The target is the ribosome assembly cofactor RimP from Mycoplasmatota.

Target sequence: MTLETAIIQTFENVISAKFEVENNIKFLRVQTNLRDLKQIEELTRKISNFIDNFSSDNNQFYLDVLSQGTDTKLDFAKLENHINEHIQVWLNKDEFVLGYLLDKQENIITLEINVKGRKKKQNFNLEQILQINSYIKIQKNKQGKKWTKKEKQKMKH

Starting minibinder: QELSFEEAAEFLQSLGEEAGAYRIRIIQERPANGKRIYVSIIVEFPDGKAVLEIEPDRFRFRVEER

In silico complex, binder last:
């Protein structure tokens, strides 16, 4: 049984596992349906331990654990279940709006959007909407630790 | 003002909030000798990515835009 198959069978949150070579570097790419960074890190640790016990091969590679993209499409008929959640509203193939779903009334939704730091409410008719996706919005920590000015300057490369 | 893994992850999460994060990746190097080293945490956006590289004595951060 291959390592790829064993990972898929062992871990409920793994969607796919595949070895790939990119620029002469071997990767084991593992896609997960998890979207939270702490949960993805926990899964990465568990997979790493599993690999260690699966084989003692001398082959080296990178373990790349990645979430799925933002293609978690919401059902327009069930939008009431997502009130007070953050959503991505596609108006066409090129334009979307990110916001907080405040209300849904038949064919109209109300979003709270952020325009240059100011919160605004905007209504959208569902007939104008191509697709709505859920997404994980990470709220800024007002009292969280900050990078130093030195560290931020080094990071702007 | 030291950075832990959690603090670095929180910083990346805040950047993702501003740009609308689509995907999170964690990359770990697995040398033949069995050592396991986290190498980078990546937050991919619709129009670019933010990469936090993990080095022995510091984190190195960069933004790649389309």
């Amino acid at each position: 049984m291959t390592l790829e198959t064993a990972i898929i069978q062992t871990f409920e949150n793994v969607i796919s596992a595949k070895f790939e070579v990119e620029n002469n570097i071997k990767f084991l790419r593992v896609q997960t349906n998890l979207r939270d960074l702490k949960q993805i890190e926990e899964l990465t640790r568990k997979i790493s331990n599993f690999i260690d016990n699966f084989s003692s091969d001398n082959n080296q590679f990178y373990l790349d654990v990645l979430s799925q993209g933002t293609d978690t499409k919401l059902d327009f008929a069930k939008l009431e279940n997502h009130i007070n959640e953050h959503i991505q509203v596609w108006l066409n193939k090129d334009e979307f709006v990110l916001g907080y779903l405040l209300d849904k009334q038949e064919n109209i939704i109300t979003l709270e959007i952020n325009v240059k730091g100011r919160k605004k409410k905007q209504n959208f008719n569902l007939e104008q909407i191509l697709q709505i996706n859920s997404y994980i919005k990470i709220q800024k920590n007002k009292q969280g630790k900050k990078w130093t000015k030195k560290e931020k300057q080094k990071m702007k490369h | 003002q030291e950075l832990s893994f959690e603090e670095a992850a929180e910083f990346l999460q805040s950047l993702g909030e501003e740009a609308g994060a689509y995907r999170i990746r964690i990359i770990q190097e697995r040398p033949a000798n069995g050592k396991r080293i986290y190498v980078s945490i990546i937050v991919e956006f619709p129009d670019g990515k933010a990469v936090l590289e993990i080095e022995p004595d510091r984190f190195r951060f960069r933004v790649e835009e389309r």

All structures here are modeled, and the effects on binding are estimates that no experiment has tested.

The first mutant, E17I with R25A, is a poorer predicted binder, so the starting design remains the template. Helix position 17 lies against target I138 with either residue. On the first strand, alanine gives up R25's salt bridge to target D64 and most of its contact with L66, a plausible cost.

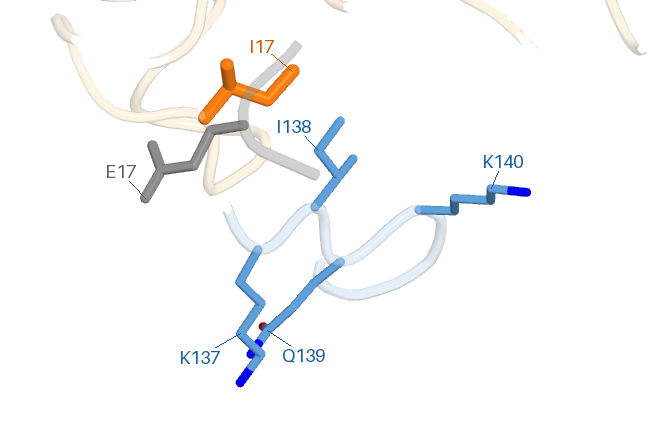
E17I with target K137 to K140, showing the old side chain in gray, the new in orange and the target in blue. Dashes in these pictures mark polar contacts in a single prediction; only those that persist from model to model count as bonds in the text.

E17L with L52F leaves predicted affinity about level and is not kept. Leucine only grazes target I136, where glutamate rested on I138, and position 52 on the third strand makes no lasting contact either way. Neither greasy side chain finds a pocket.

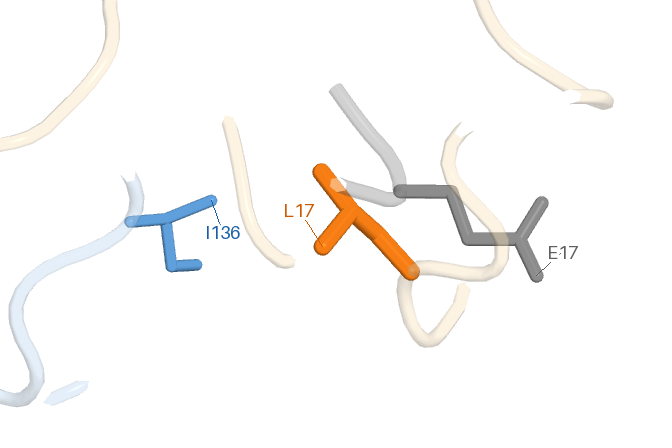
E17L near target I136, with the old binder overlaid on the new pose.

F11Y with Y38N is predicted to boost binding and becomes the template. Helix residue 11 leaves target W147 and M155, and residue 38 on the second strand loses its hydrogen bond to target E41. These losses cannot explain the gain. The binder also moves, bringing its F45 against target I138 and its E65 into a salt bridge with K140, which may compensate.

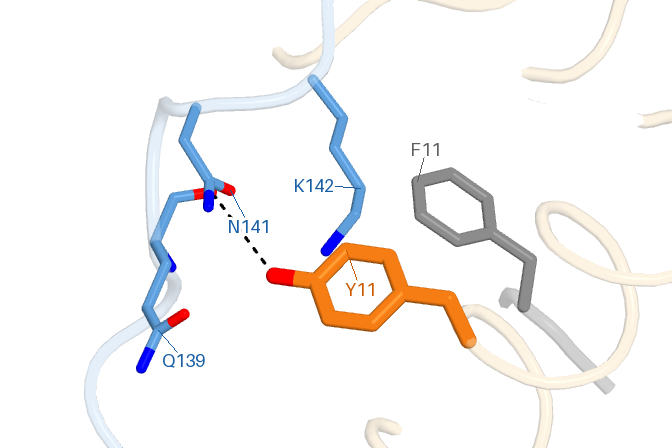
F11Y near target Q139, N141 and K142, with the old binder overlaid.

V63A, on the fourth strand, is expected to hurt and is dropped. Valine only brushes target I138, and alanine loses even that. More telling may be the accompanying movement, which breaks the salt bridge from binder R36 to target D52.

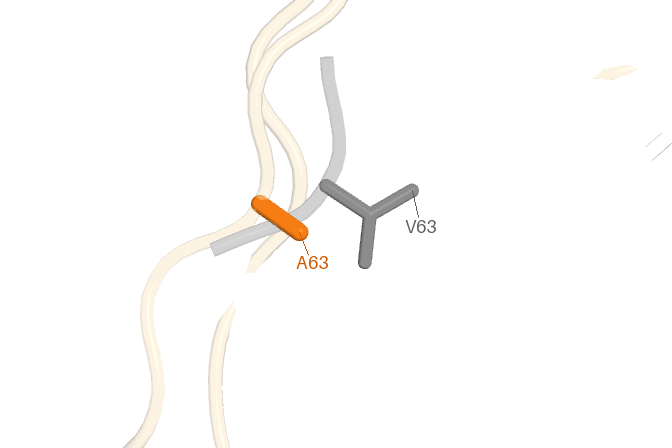
V63A with the old binder overlaid and no target residue close enough to draw.

For I41M with F45G, both on the second strand, the predicted effect is neutral, and the template stands. Position 41 leaves target L37, and glycine has no side chain to cover I138. New contacts from binder F5 to target L37 and K38 may offset this.

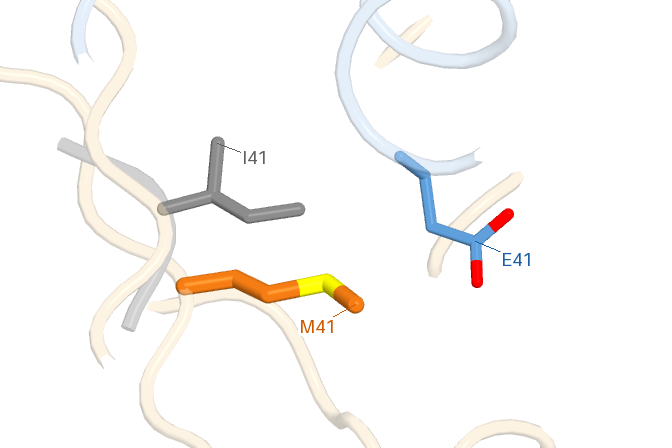
I41M near target E41, with the old binder overlaid.

Predicted affinity falls with R23F and Q28S, which are discarded. Both lie on the first strand, which pairs with the target's sheet. Phenylalanine loses the arginine's contact with target L66 and its hydrogen bond to the S67 backbone. Serine keeps the backbone pairing with target L63 but seems too short to bond to S48. Either loss could be responsible.

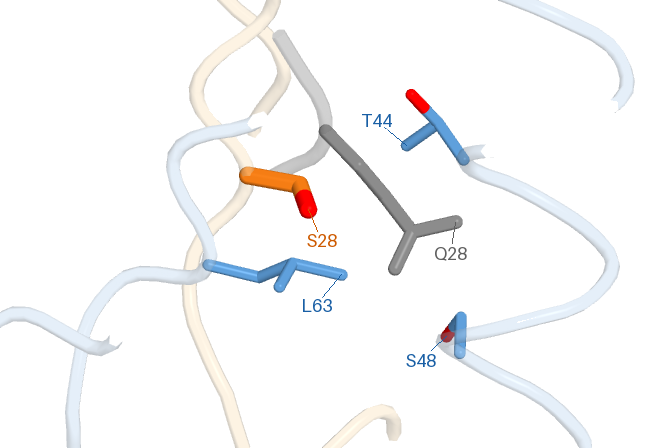
Q28S with target T44, S48 and L63.

P31D gives a better predicted binder and is carried forward. This loop residue only skims target Q60 as proline, and N59 and Q60 as aspartate, so direct contacts explain little. Removing the rigid proline may let the binder settle differently: its L3, E10 and Y11 now meet target K154, W147 and K152, respectively.

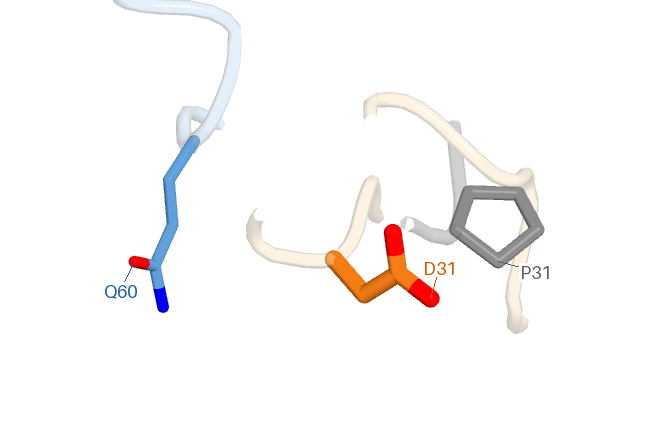
P31D beside target Q60.

The predicted effect of A9F, F59W and R66Q is positive, making this mutant the template. In the helix, F9 covers target L37 and K38, where alanine scarcely reached L37. On the fourth strand, previously unengaged position 59 now pairs with the backbone of target K145 and lies against K145 and W147. Terminal Q66 loses a faint contact with target F96. Both aromatic rings plausibly bury surface, but neither can be credited alone.

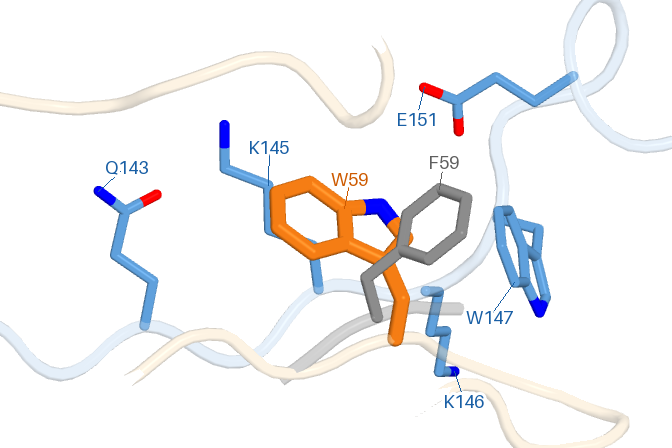
F59W among target Q143, K145, K146, W147 and E151, with the old binder overlaid.

With L12Q, I26L and I41T, predicted affinity falls sharply, and the template is retained. Helix residue 12 leaves target L37 for Y135 and I136. L26 keeps its backbone pairing with target V65 but loses I40, while T41 only grazes L37. Binder F9 also comes off L37, suggesting that the polar replacements break up a hydrophobic cluster.

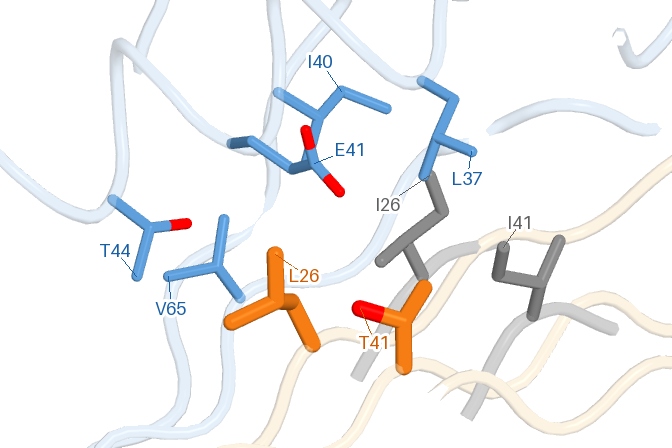
I26L and I41T with target L37, I40, E41, T44 and V65, with the old binder overlaid.

F5E with A21Q is a much poorer predicted binder and is set aside. Glutamate in the helix abandons the ring contact with target W147, and loop residue 21 loses its backbone hydrogen bond to target T70. Binder I54 and E55 also release W147, so the damage may extend beyond the changed sites.

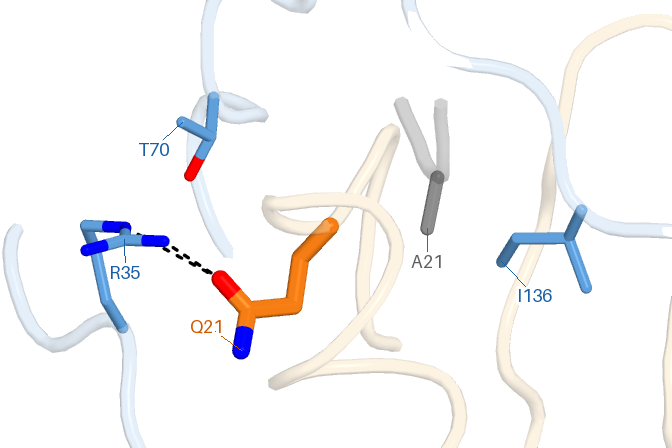
A21Q near target R35, T70 and I136.

V63A, tried on the present template, has little predicted effect and is not adopted. Alanine loses contact with target I138 but preserves a backbone bond to N141. That bond needs no particular side chain, which may explain why this pose tolerates a change the earlier one did not.

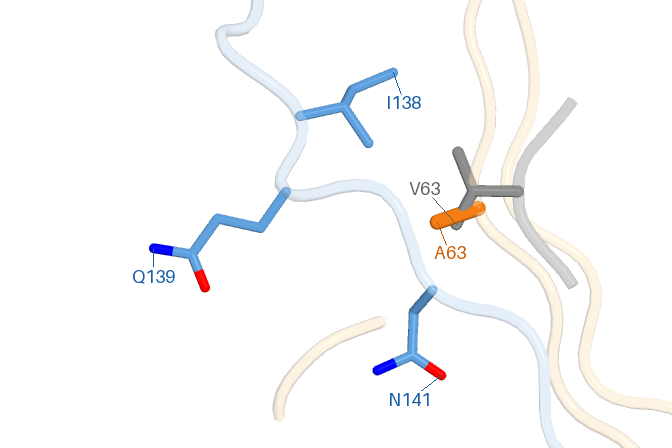
V63A with target I138, Q139 and N141.

F9Y with E17R is expected neither to help nor to hurt, so the template stays. Tyrosine keeps the contacts with target L37 and K38 and adds a hydrogen bond to E41. Arginine removes the like-charge pairing of binder E17 with target D36 but finds no partner. Contacts lost at target W147 may cancel these apparent gains.

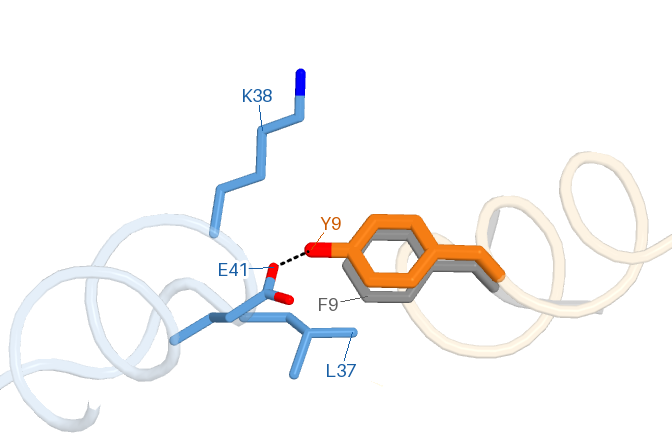
F9Y with target L37, K38 and E41.

Together, L15A, E18M and D57M are predicted to diminish binding greatly and are rejected. Helix residue 15 and loop residue 18 both leave target I136, and loop residue 57 loses its backbone pairing with W147. Aspartate often stabilizes turns, so methionine may disturb this one, though the changes cannot be separated.

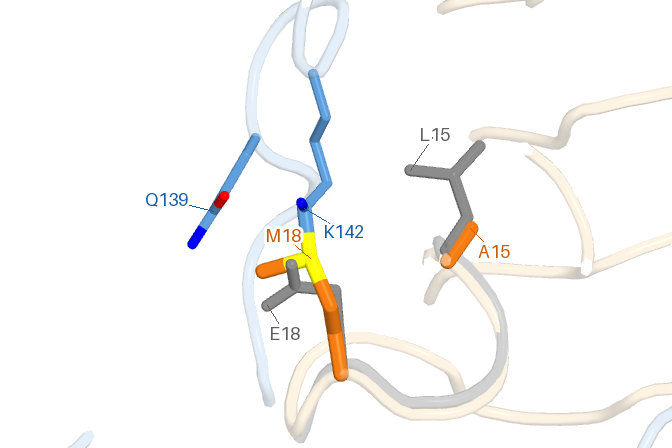
E18M and L15A near target Q139 and K142, with the old binder overlaid.

The predicted effect of E10Y, R25V and R58T is negative, and none is kept. Helix position 10 stays clear of the target, while position 58 on the fourth strand loses a backbone bond to target W147. V25 still touches target L66 but cannot form the salt bridge to D64. Both mutants lacking R25 fare worse, hinting that this charge matters.

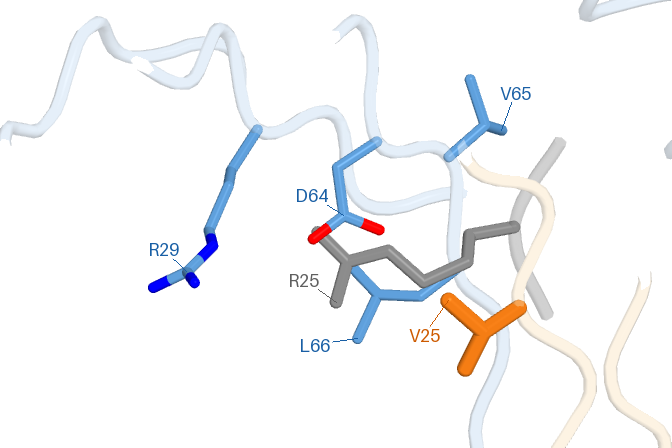
R25V with target R29, D64, V65 and L66.

Predicted affinity hardly moves with Q28M and F61S, leaving the template in place. Methionine replaces the hydrogen bond to target S48 with simple contact and retains the L63 backbone pairing, so length may matter more than polarity here. On the fourth strand, S61 lets go of target N141 and Q143 without an evident net cost.

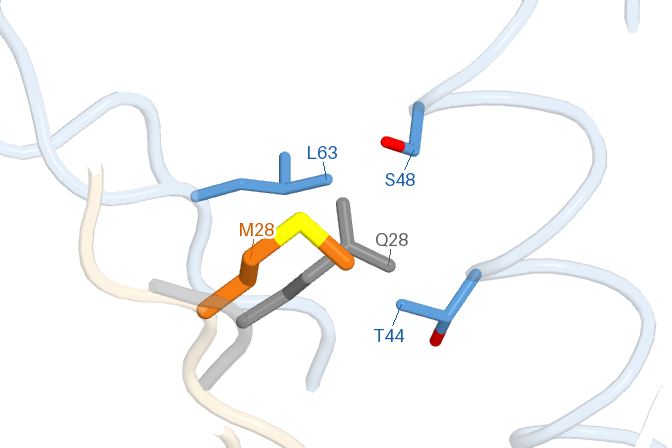
Q28M with target T44, S48 and L63.

Q13F with F45N is expected to hurt badly and goes no further. Helix residue 13 loses target L37 and K38, and asparagine gives up F45's hydrophobic contacts with I136 and I138. The earlier tolerance of F45G casts some suspicion on Q13F, although that involved another template and partner change.

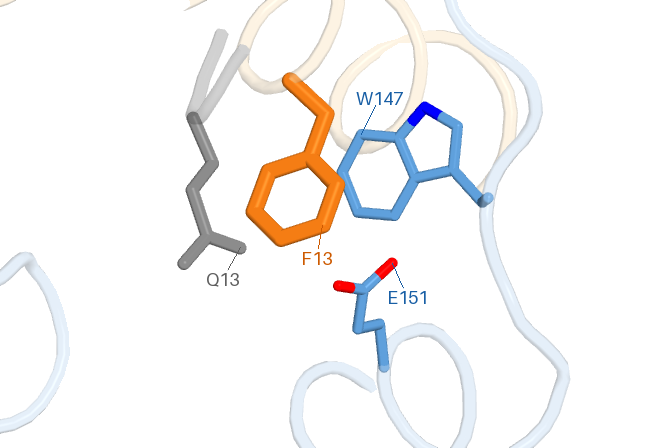
Q13F near target W147 and E151, with the old binder overlaid.

I24V, on the first strand, is an equivalent predicted binder and is not taken up. Valine preserves the contacts with target L37 and I40 and the backbone bonds to S67, so a smaller branched side chain appears sufficient.

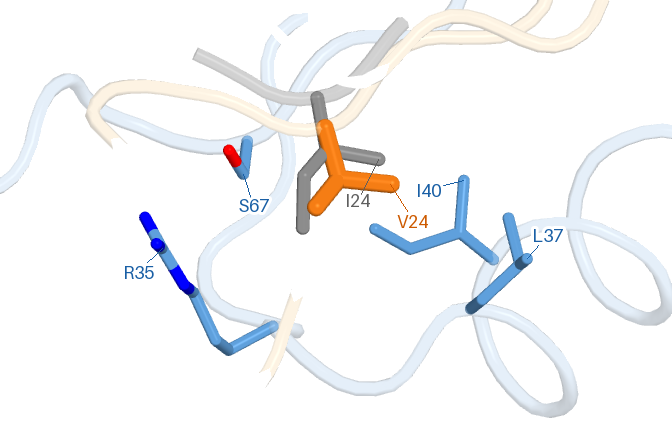
I24V with target R35, L37, I40 and S67.

F9I also leaves predicted binding much the same, and F9 stays. Isoleucine only brushes target L37 and loses K38, and binder L12 slips off L37. A ring at position 9 therefore seems dispensable.

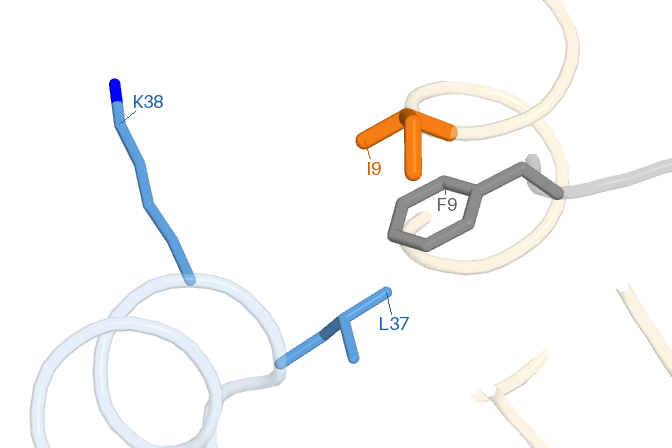
F9I with target L37 and K38.

Predicted affinity rises with I41Y and G48R, and both are kept. Tyrosine lies against target E41, where isoleucine touched L37, while R48 on the third strand only grazes target K93. The binder repositions, with its Q13 bonding to the target's K38 backbone, A19 meeting F96 and I24 meeting R35. This new fit may matter more than either side chain.

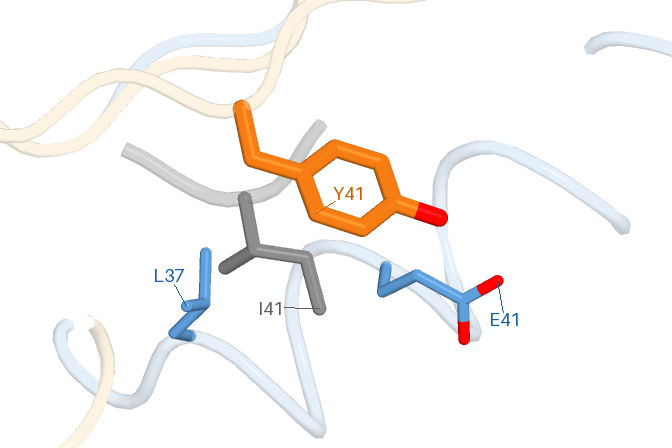
I41Y with target L37 and E41.

That mutant is the best overall and a far better predicted binder than the start. It carries A9F, F11Y, P31D, Y38N, I41Y, G48R, F59W and R66Q.

Final sequence: QELSFEEAFEYLQSLGEEAGAYRIRIIQERDANGKRINVSYIVEFPDRKAVLEIEPDRWRFRVEEQ

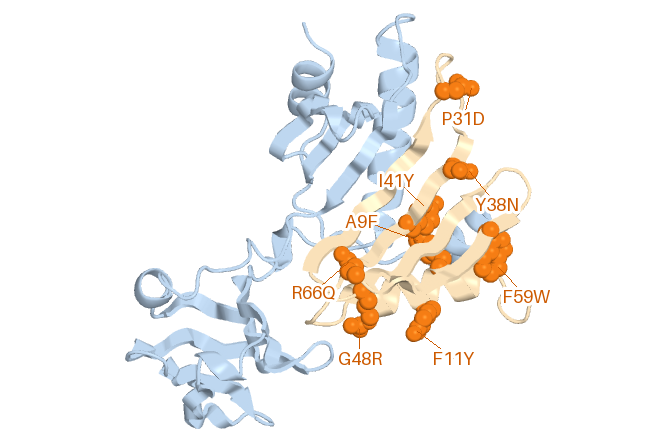
The final complex, with the target pale blue, the binder pale orange and side chains that differ from the start as orange spheres.

The predictions favor a binder whose first strand pairs with the target's sheet, joining the backbones of binder I24, I26, Q28 and R30 to target S67, V65, L63 and F61. Branched hydrophobic side chains at 24 and 26 cover target L37 and I40. From the helix, L12, Q13 and a hydrophobic residue at 9 surround L37, with Y41 nearby against target E41.

Around this core, the models favor long side chains: R23 reaching target L66 and S67, R25 bridging to D64, and glutamine or possibly methionine at 28 meeting S48. Binder R30 and R36 both pair with target D52, though neither was varied. Aspartate is preferred to proline at 31. Contacts with the target's W147 region come and go and are absent from the final interface, making them a less dependable anchor.

The predictions argue against small polar residues in the cluster around target L37, a bulky ring at binder position 13, and short side chains at 25 or 28. These cautions come from combined changes, so the share of each remains uncertain.